Client: Which surface of the target does the binder cover?

Consultant: A mostly helical patch, mixing small residues with acidic ones, on a putative Se/S carrier protein-like domain-containing protein from Actinomycetota. The binder is a nanobody. All structures and binding outcomes here are predictions, with no measurements behind them.

Client: The target sequence is: MSVRQARLFAVLGFGSTHDALDAESALQGAGLEVLPIPAPKSIGALCGIALRLPPEQLHSARDCLAAEGISIAATSEIEDV

The starting nanobody is: QVQLQESGGGVVGPGGSLRLACAFSGRSPSSFTVAWFRQTPGEERDFVAAIRWTDGRLSYGDFVEGRFTITRDNAKNTVNLQMNFLKPEDTADYYCAAFERGAGPGGGPYWGQGTQVTVSS

Here is the predicted structure of the unmutated complex.
Amino acid sequence: MSVRQARLFAVLGFGSTHDALDAESALQGAGLEVLPIPAPKSIGALCGIALRLPPEQLHSARDCLAAEGISIAATSEIEDV
Amino acid sequence: QVQLQESGGGVVGPGGSLRLACAFSGRSPSSFTVAWFRQTPGEERDFVAAIRWTDGRLSYGDFVEGRFTITRDNAKNTVNLQMNFLKPEDTADYYCAAFERGAGPGGGPYWGQGTQVTVSS
């Protein structure tokens, strides 16, 4: 059976909605392929918004958020299409 | 087109000081956060310090522990990193980077080529 290959995505969780939205703005401004998603249960109940991005962009995202002073509260992976 | 050029690296003994400079050119730096990172071979890049150009907001990596100071010089479009009380663990290539919000495709981040800092016992 040919399964439409799910892609692995990195998921960043944040301590507040403000941090999540601030991070989305910073990462989009840096040209990264970030997408806001409902926070997966696996990340915990930090806030309702997480950001997903290609795993190969995770290092650049960490660099960008560190430089902007935005803390990442949790990191996980999901499969999505 | 943004260009970043680091300078000021070198060799010092433990407890010594160095001052790194990052020259920002090609565009106005006013919409950027300029940061220093460092990397040793085989390890992930570490965040060192950043300054947001518009309001001067600062951030530092935890390992800095008050030993480094980042500043900007608006007249020269440079960002400086004063590094004091250097330890052998600070030995690395130090990179300047620039991050802009609202950049379109191909708008960054921008990186310099790096300057080596070696702290030898």

Consultant: Numbering is sequential along each chain, with no antibody scheme. Every mutation is in the nanobody, and each mutant is compared with the template, the best design so far.

Client: What about phenylalanine 99 to asparagine with glycine 102 to aspartate?

Consultant: In CDR3, Phe99 packs against target Asp63, Cys64 and Ala67, while Gly102 grazes target Gly29. The mutant ranks far lower and has no reliable pose. Losing the ring or adding acid near an acidic surface could be responsible.

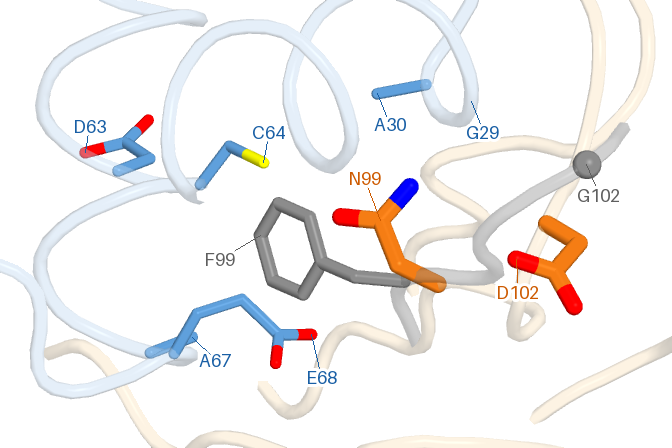
Phenylalanine 99 to asparagine and glycine 102 to aspartate, overlaid on the template's pose near target Gly29 and Cys64, with old side chains gray, new ones orange and target residues blue. Here and below, any dashes link polar atoms that lie close in one sampled model; some don't hold up in repeat predictions, and the text doesn't count them.

Client: Threonine 33 to proline and arginine 57 to valine?

Consultant: Thr33, in CDR1, rests on target Ala67 and Glu68 and hydrogen-bonds to the latter. Arg57, in CDR2, bonds to that glutamate's backbone. This one ranks lower. Its placement is uncertain, but neither new side chain can donate a hydrogen bond, which may matter.

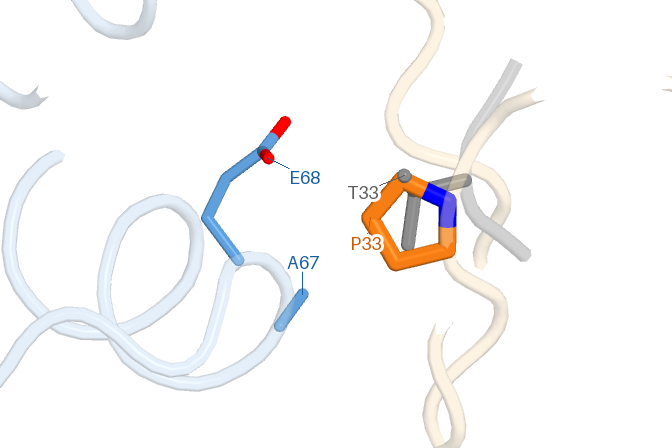
Threonine 33 to proline, beside target Ala67 and Glu68.

Client: Alanine 35 to phenylalanine with arginine 57 to tyrosine?

Consultant: Ala35 brushes target Ala67, and Arg57 has that backbone bond. By the model, binding is much less likely. No dependable pose emerges; a ring may simply not fit where the alanine sits.

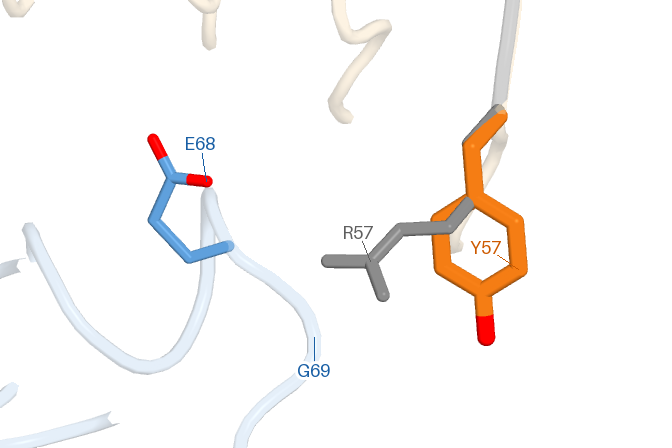
Arginine 57 to tyrosine, overlaid on the template's pose near target Glu68 and Gly69.

Client: Take arginine 57 to phenylalanine, phenylalanine 99 to leucine and glycine 108 to proline.

Consultant: Besides the Arg57 bond and Phe99 packing, this involves Gly108's light touch on target Ala30. The mutant ranks lower. Phe57 packs on target Gly69, Pro108 skims target Gly29 to Gly31, and the binder's Arg45 and Ser59 gain hydrogen bonds. However, Leu99 only grazes target Ala67 and Glu68, so the lost packing and Arg57 bond may outweigh those gains.

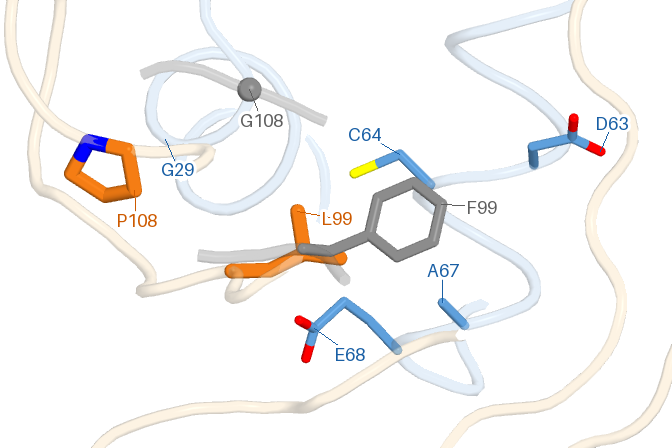
Phenylalanine 99 to leucine and glycine 108 to proline, with target Gly29, Asp63, Cys64 and Ala67.

Client: And glutamate 100 to alanine with proline 109 to leucine?

Consultant: Both CDR3 residues lightly touch target Ala30, and Glu100 also meets target Gly29. The pair ranks higher and becomes the template. Ala100 now also brushes target Ala26, Leu109 reaches target Ser60, and the binder's Arg52 gains a salt bridge to target Glu68. Removing a negative charge plausibly suits this acidic surface, though either mutation could be responsible.

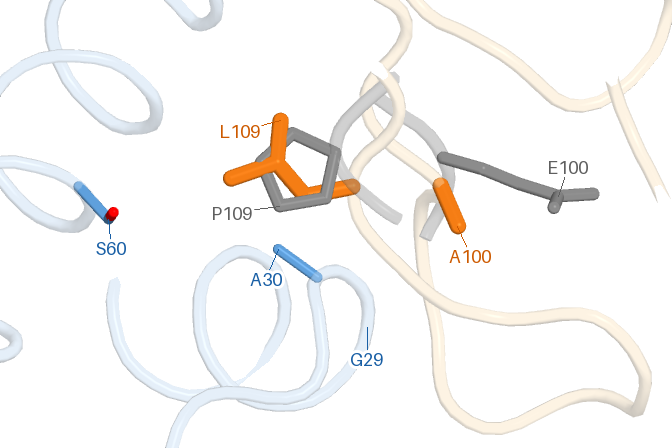
Glutamate 100 to alanine and proline 109 to leucine, near target Gly29, Ala30 and Ser60.

Client: Alanine 35 to arginine, phenylalanine 99 to histidine and glycine 107 to tyrosine?

Consultant: Ala35 and Gly107 graze target Ala67 and Gly29 respectively, and Phe99 lies against the helix carrying target Cys64. The ranking falls sharply, with no trustworthy pose. Crowding at the small positions, or a more polar ring at 99, could explain it.

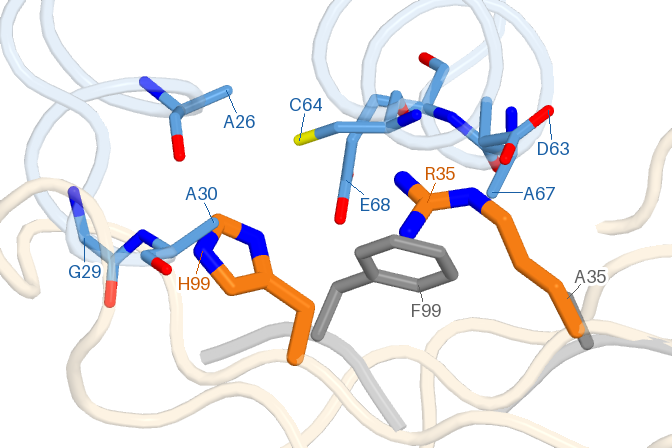
Phenylalanine 99 to histidine and alanine 35 to arginine, overlaid on the template's pose near target Asp63, Cys64 and Ala67.

Client: How about glycine 108 to aspartate and leucine 109 to proline?

Consultant: Gly108 skims target Gly29 to Gly31, and Leu109 brushes target Ala30 and Ser60. This mutant is far less likely to bind, by the model, and cannot be placed confidently. The starting design accommodates Pro109, so I suspect the aspartate, which adds charge and restricts the backbone.

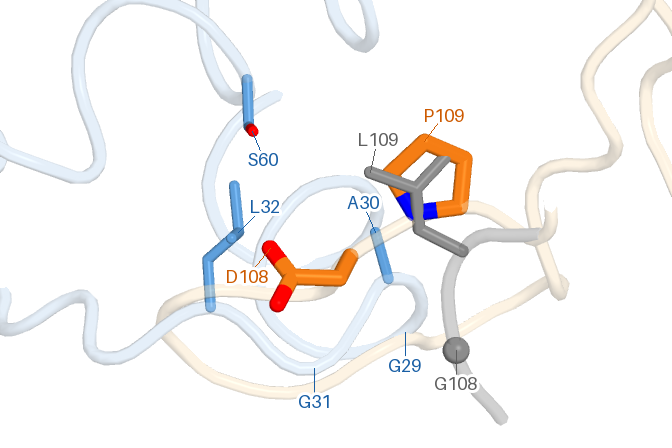
Glycine 108 to aspartate and leucine 109 to proline, overlaid on the template's pose near target Gly29, Ala30 and Ser60.

Client: Arginine 52 to aspartate with phenylalanine 99 to tyrosine?

Consultant: Arg52 pairs with target Glu68, and Phe99 covers target Asp63, Cys64 and Ala67. The result ranks far lower, without a convincing pose. Aspartate would be expected to repel the glutamate, so tyrosine's own effect stays unclear.

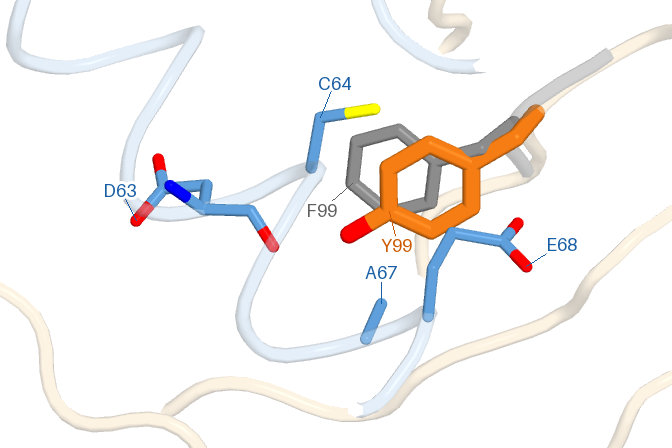
Phenylalanine 99 to tyrosine, overlaid on the template's pose by target Asp63, Cys64 and Ala67.

Client: Phenylalanine 99 to leucine, arginine 101 to aspartate and leucine 109 to tyrosine?

Consultant: Arg101 forms salt bridges with target Asp22 and Glu68 and leans on target Ala26. Phe99 packs on the helix, and Leu109 grazes target Ala30 and Ser60. Binding becomes much less likely, by the model, and the pose is unresolved. Reversing a charge between target acids is a plausible cause.

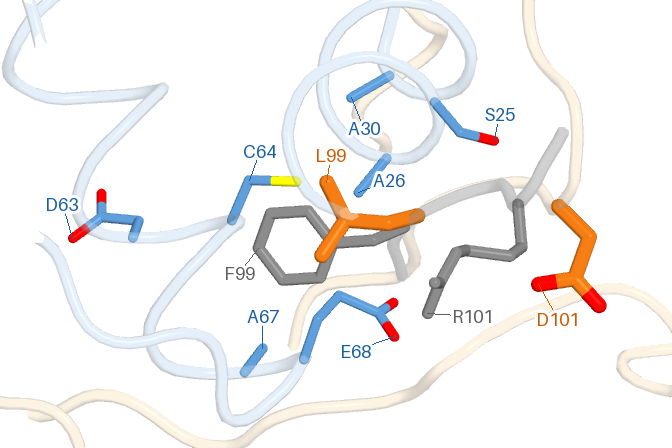
Arginine 101 to aspartate and phenylalanine 99 to leucine, overlaid on the template's pose near target Ala26, Cys64 and Glu68.

Client: What of arginine 52 to lysine and glycine 107 to glutamate?

Consultant: Arg52 has its bridge to target Glu68, while Gly107 just reaches target Gly29. The mutant ranks lower. Lys52 keeps the bridge, but Glu107 finds no lasting contact. The added acid may be unwelcome, or lysine may be a poorer partner than arginine.

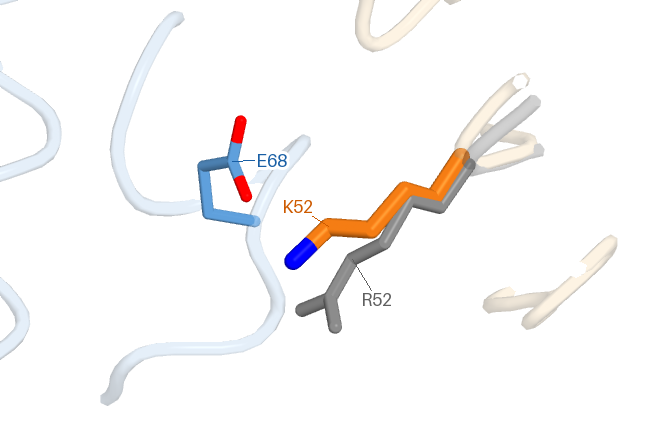
Arginine 52 to lysine, beside target Glu68.

Client: Arginine 57 to lysine, glycine 102 to asparagine and leucine 109 to glycine?

Consultant: In this template Arg57 has no consistent contact, Gly102 grazes target Gly29, and Leu109 brushes target Ala30 and Ser60. The combination ranks much lower. Lys57 skims target Glu68, Asn102 loses touch, Gly109 grazes target Gly29 and Ala30, and the binder's Glu44 and Arg45 gain contacts with target His59. These shifts don't explain so large a drop.

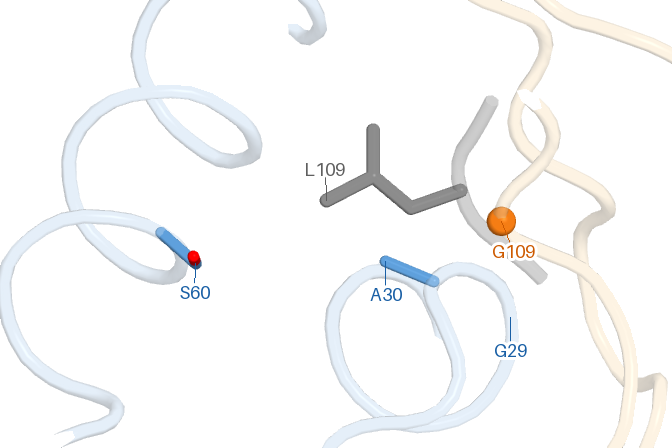
Leucine 109 to glycine, near target Gly29, Ala30 and Ser60.

Client: Glycine 102 to valine, alanine 103 to serine and leucine 109 to serine?

Consultant: Gly102 and Leu109 have those same light contacts, and Ala103 has nothing steady here. By the model, this mutant is more likely to bind, so it becomes the template. Ser109 hydrogen-bonds to target Ala30's backbone through both its backbone and its hydroxyl. Val102 grazes target Gly29, Ser103 skims target Gln28 and Gly29, and the binder's Phe99 and Glu44 gain packing on target Ala30 and His59 respectively. A small polar residue probably suits the exposed backbone, but the mutations share the credit.

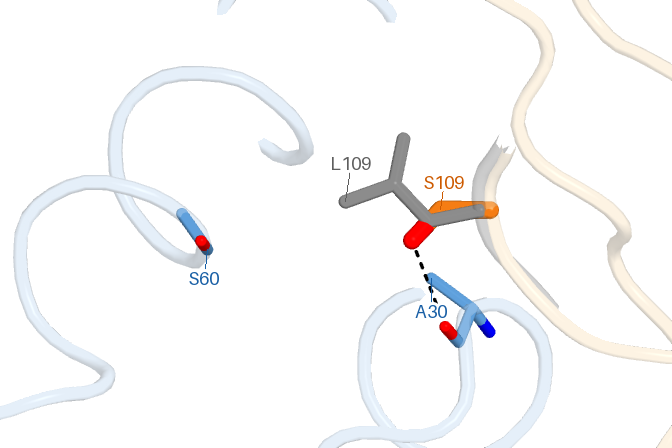
Leucine 109 to serine, near target Ala30 and Ser60.

Client: Threonine 33 to serine with serine 103 to alanine?

Consultant: Thr33 packs on target Ala67 and Glu68 and bonds to the glutamate, while Ser103 brushes target Gln28 and Gly29. This ranks lower. Ser33 keeps the bond but loses the packing, probably for want of threonine's methyl group. Ala103 packs on target Gln28, yet Ser109's hydroxyl loses its bond.

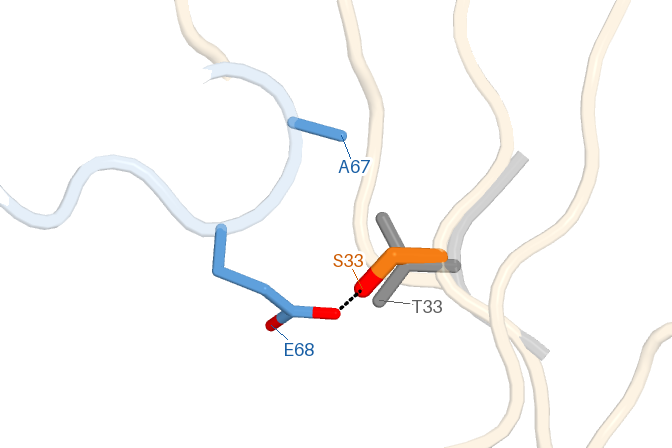
Threonine 33 to serine, against target Ala67 and Glu68.

Client: Those same mutations plus serine 59 to leucine?

Consultant: Ser59, in CDR2, lightly touches target Ala66 and Ala67. Binding is less likely than for the template, by the model. Leu59 extends loosely to target Glu68 and Gly69, and both Ala35 and Ala103 gain packing, which apparently fails to offset what Ser33 loses.

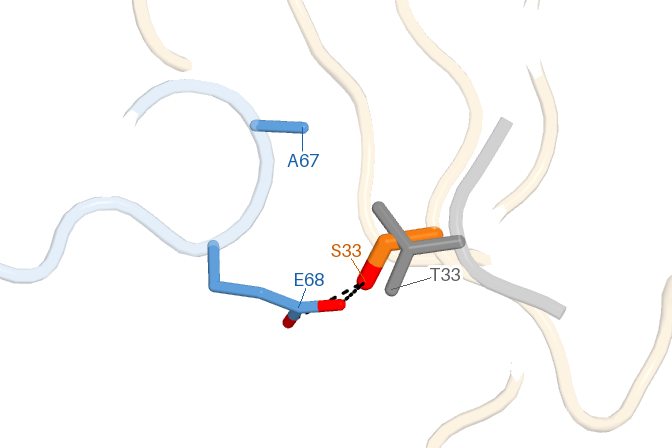
Threonine 33 to serine, with target Ala67 and Glu68.

Client: Threonine 33 to serine, serine 103 to alanine and proline 105 to lysine?

Consultant: Thr33 and Ser103 sit as before, and Pro105 has no regular target contact. The mutant ranks lower. Lys105 finds no partner, Ala103 only grazes the target, and Ser33 again bonds without packing. Ala35 packs on target Ala67, but Ser109 loses its bonds to target Ala30, suggesting a shifted loop.

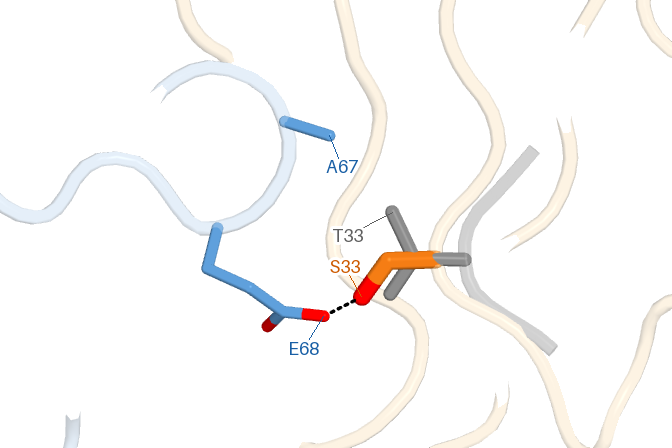
Threonine 33 to serine, near target Ala67 and Glu68.

Client: Tryptophan 53 to leucine with serine 59 to leucine?

Consultant: Trp53 makes no steady contact, and Ser59 grazes target Ala66 and Ala67. Together these mutations rank lower. Leu53 stays off the target, and Leu59 merely skims target Ala66 to Gly69. The contacts offer no clear reason.

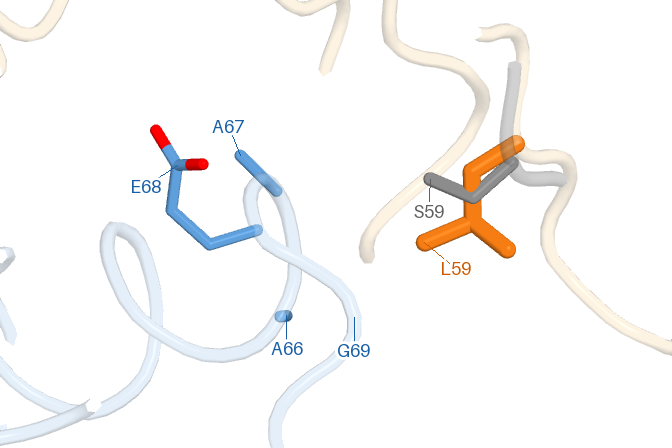
Serine 59 to leucine, along target Ala66 to Gly69.

Client: And threonine 33 to serine with serine 59 to leucine?

Consultant: Thr33 packs and bonds at target Glu68, and Ser59 brushes the target alanines just before it. By the model, this pair is less likely to bind. Leu59 packs on target Glu68, but Ser33 retains only its hydrogen bond, so the missing methyl may again matter.

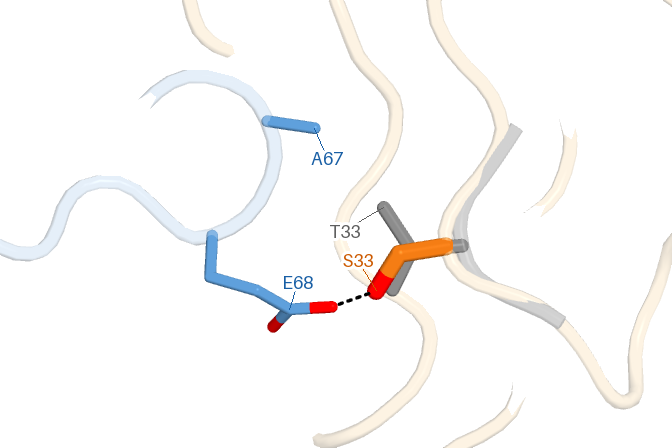
Threonine 33 to serine, next to target Ala67 and Glu68.

Client: Which design is best overall?

Consultant: The template carrying Ala100, Val102, Ser103 and Ser109. It ranks far higher than the start, with moderate confidence in its predicted interface. Its sequence is: QVQLQESGGGVVGPGGSLRLACAFSGRSPSSFTVAWFRQTPGEERDFVAAIRWTDGRLSYGDFVEGRFTITRDNAKNTVNLQMNFLKPEDTADYYCAAFARVSGPGGGSYWGQGTQVTVSS

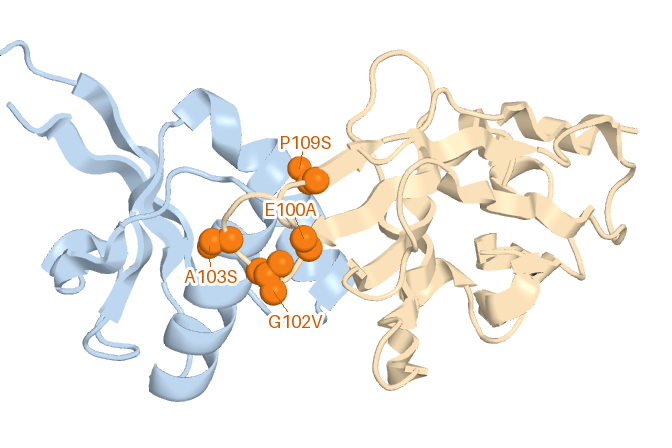
The final complex, with the target pale blue, the binder pale orange and side chains that differ from the start as orange spheres.

Client: So what does this target want from a binder?

Consultant: The predictions favor positive side chains facing its acids: Arg45 at target Asp63, Arg52 at target Glu68, and Arg101 between target Asp22 and Glu68. They favor nonpolar packing on the helix from target Asp63 to Ala67, supplied by the binder's Phe37, Phe47, Ala50, Phe99 and Trp111, with Thr33 offering both methyl and hydroxyl. Against target Gly29 and Ala30, they favor small residues, with the binder's Ala100, Gly108 and Ser109 bonding backbone to backbone.

They disfavor new acids in CDR2 or CDR3, bulk at 35, leucine at 59, and replacing Thr33 or Phe99. Since every mutant combines mutations, each single-position preference remains an inference.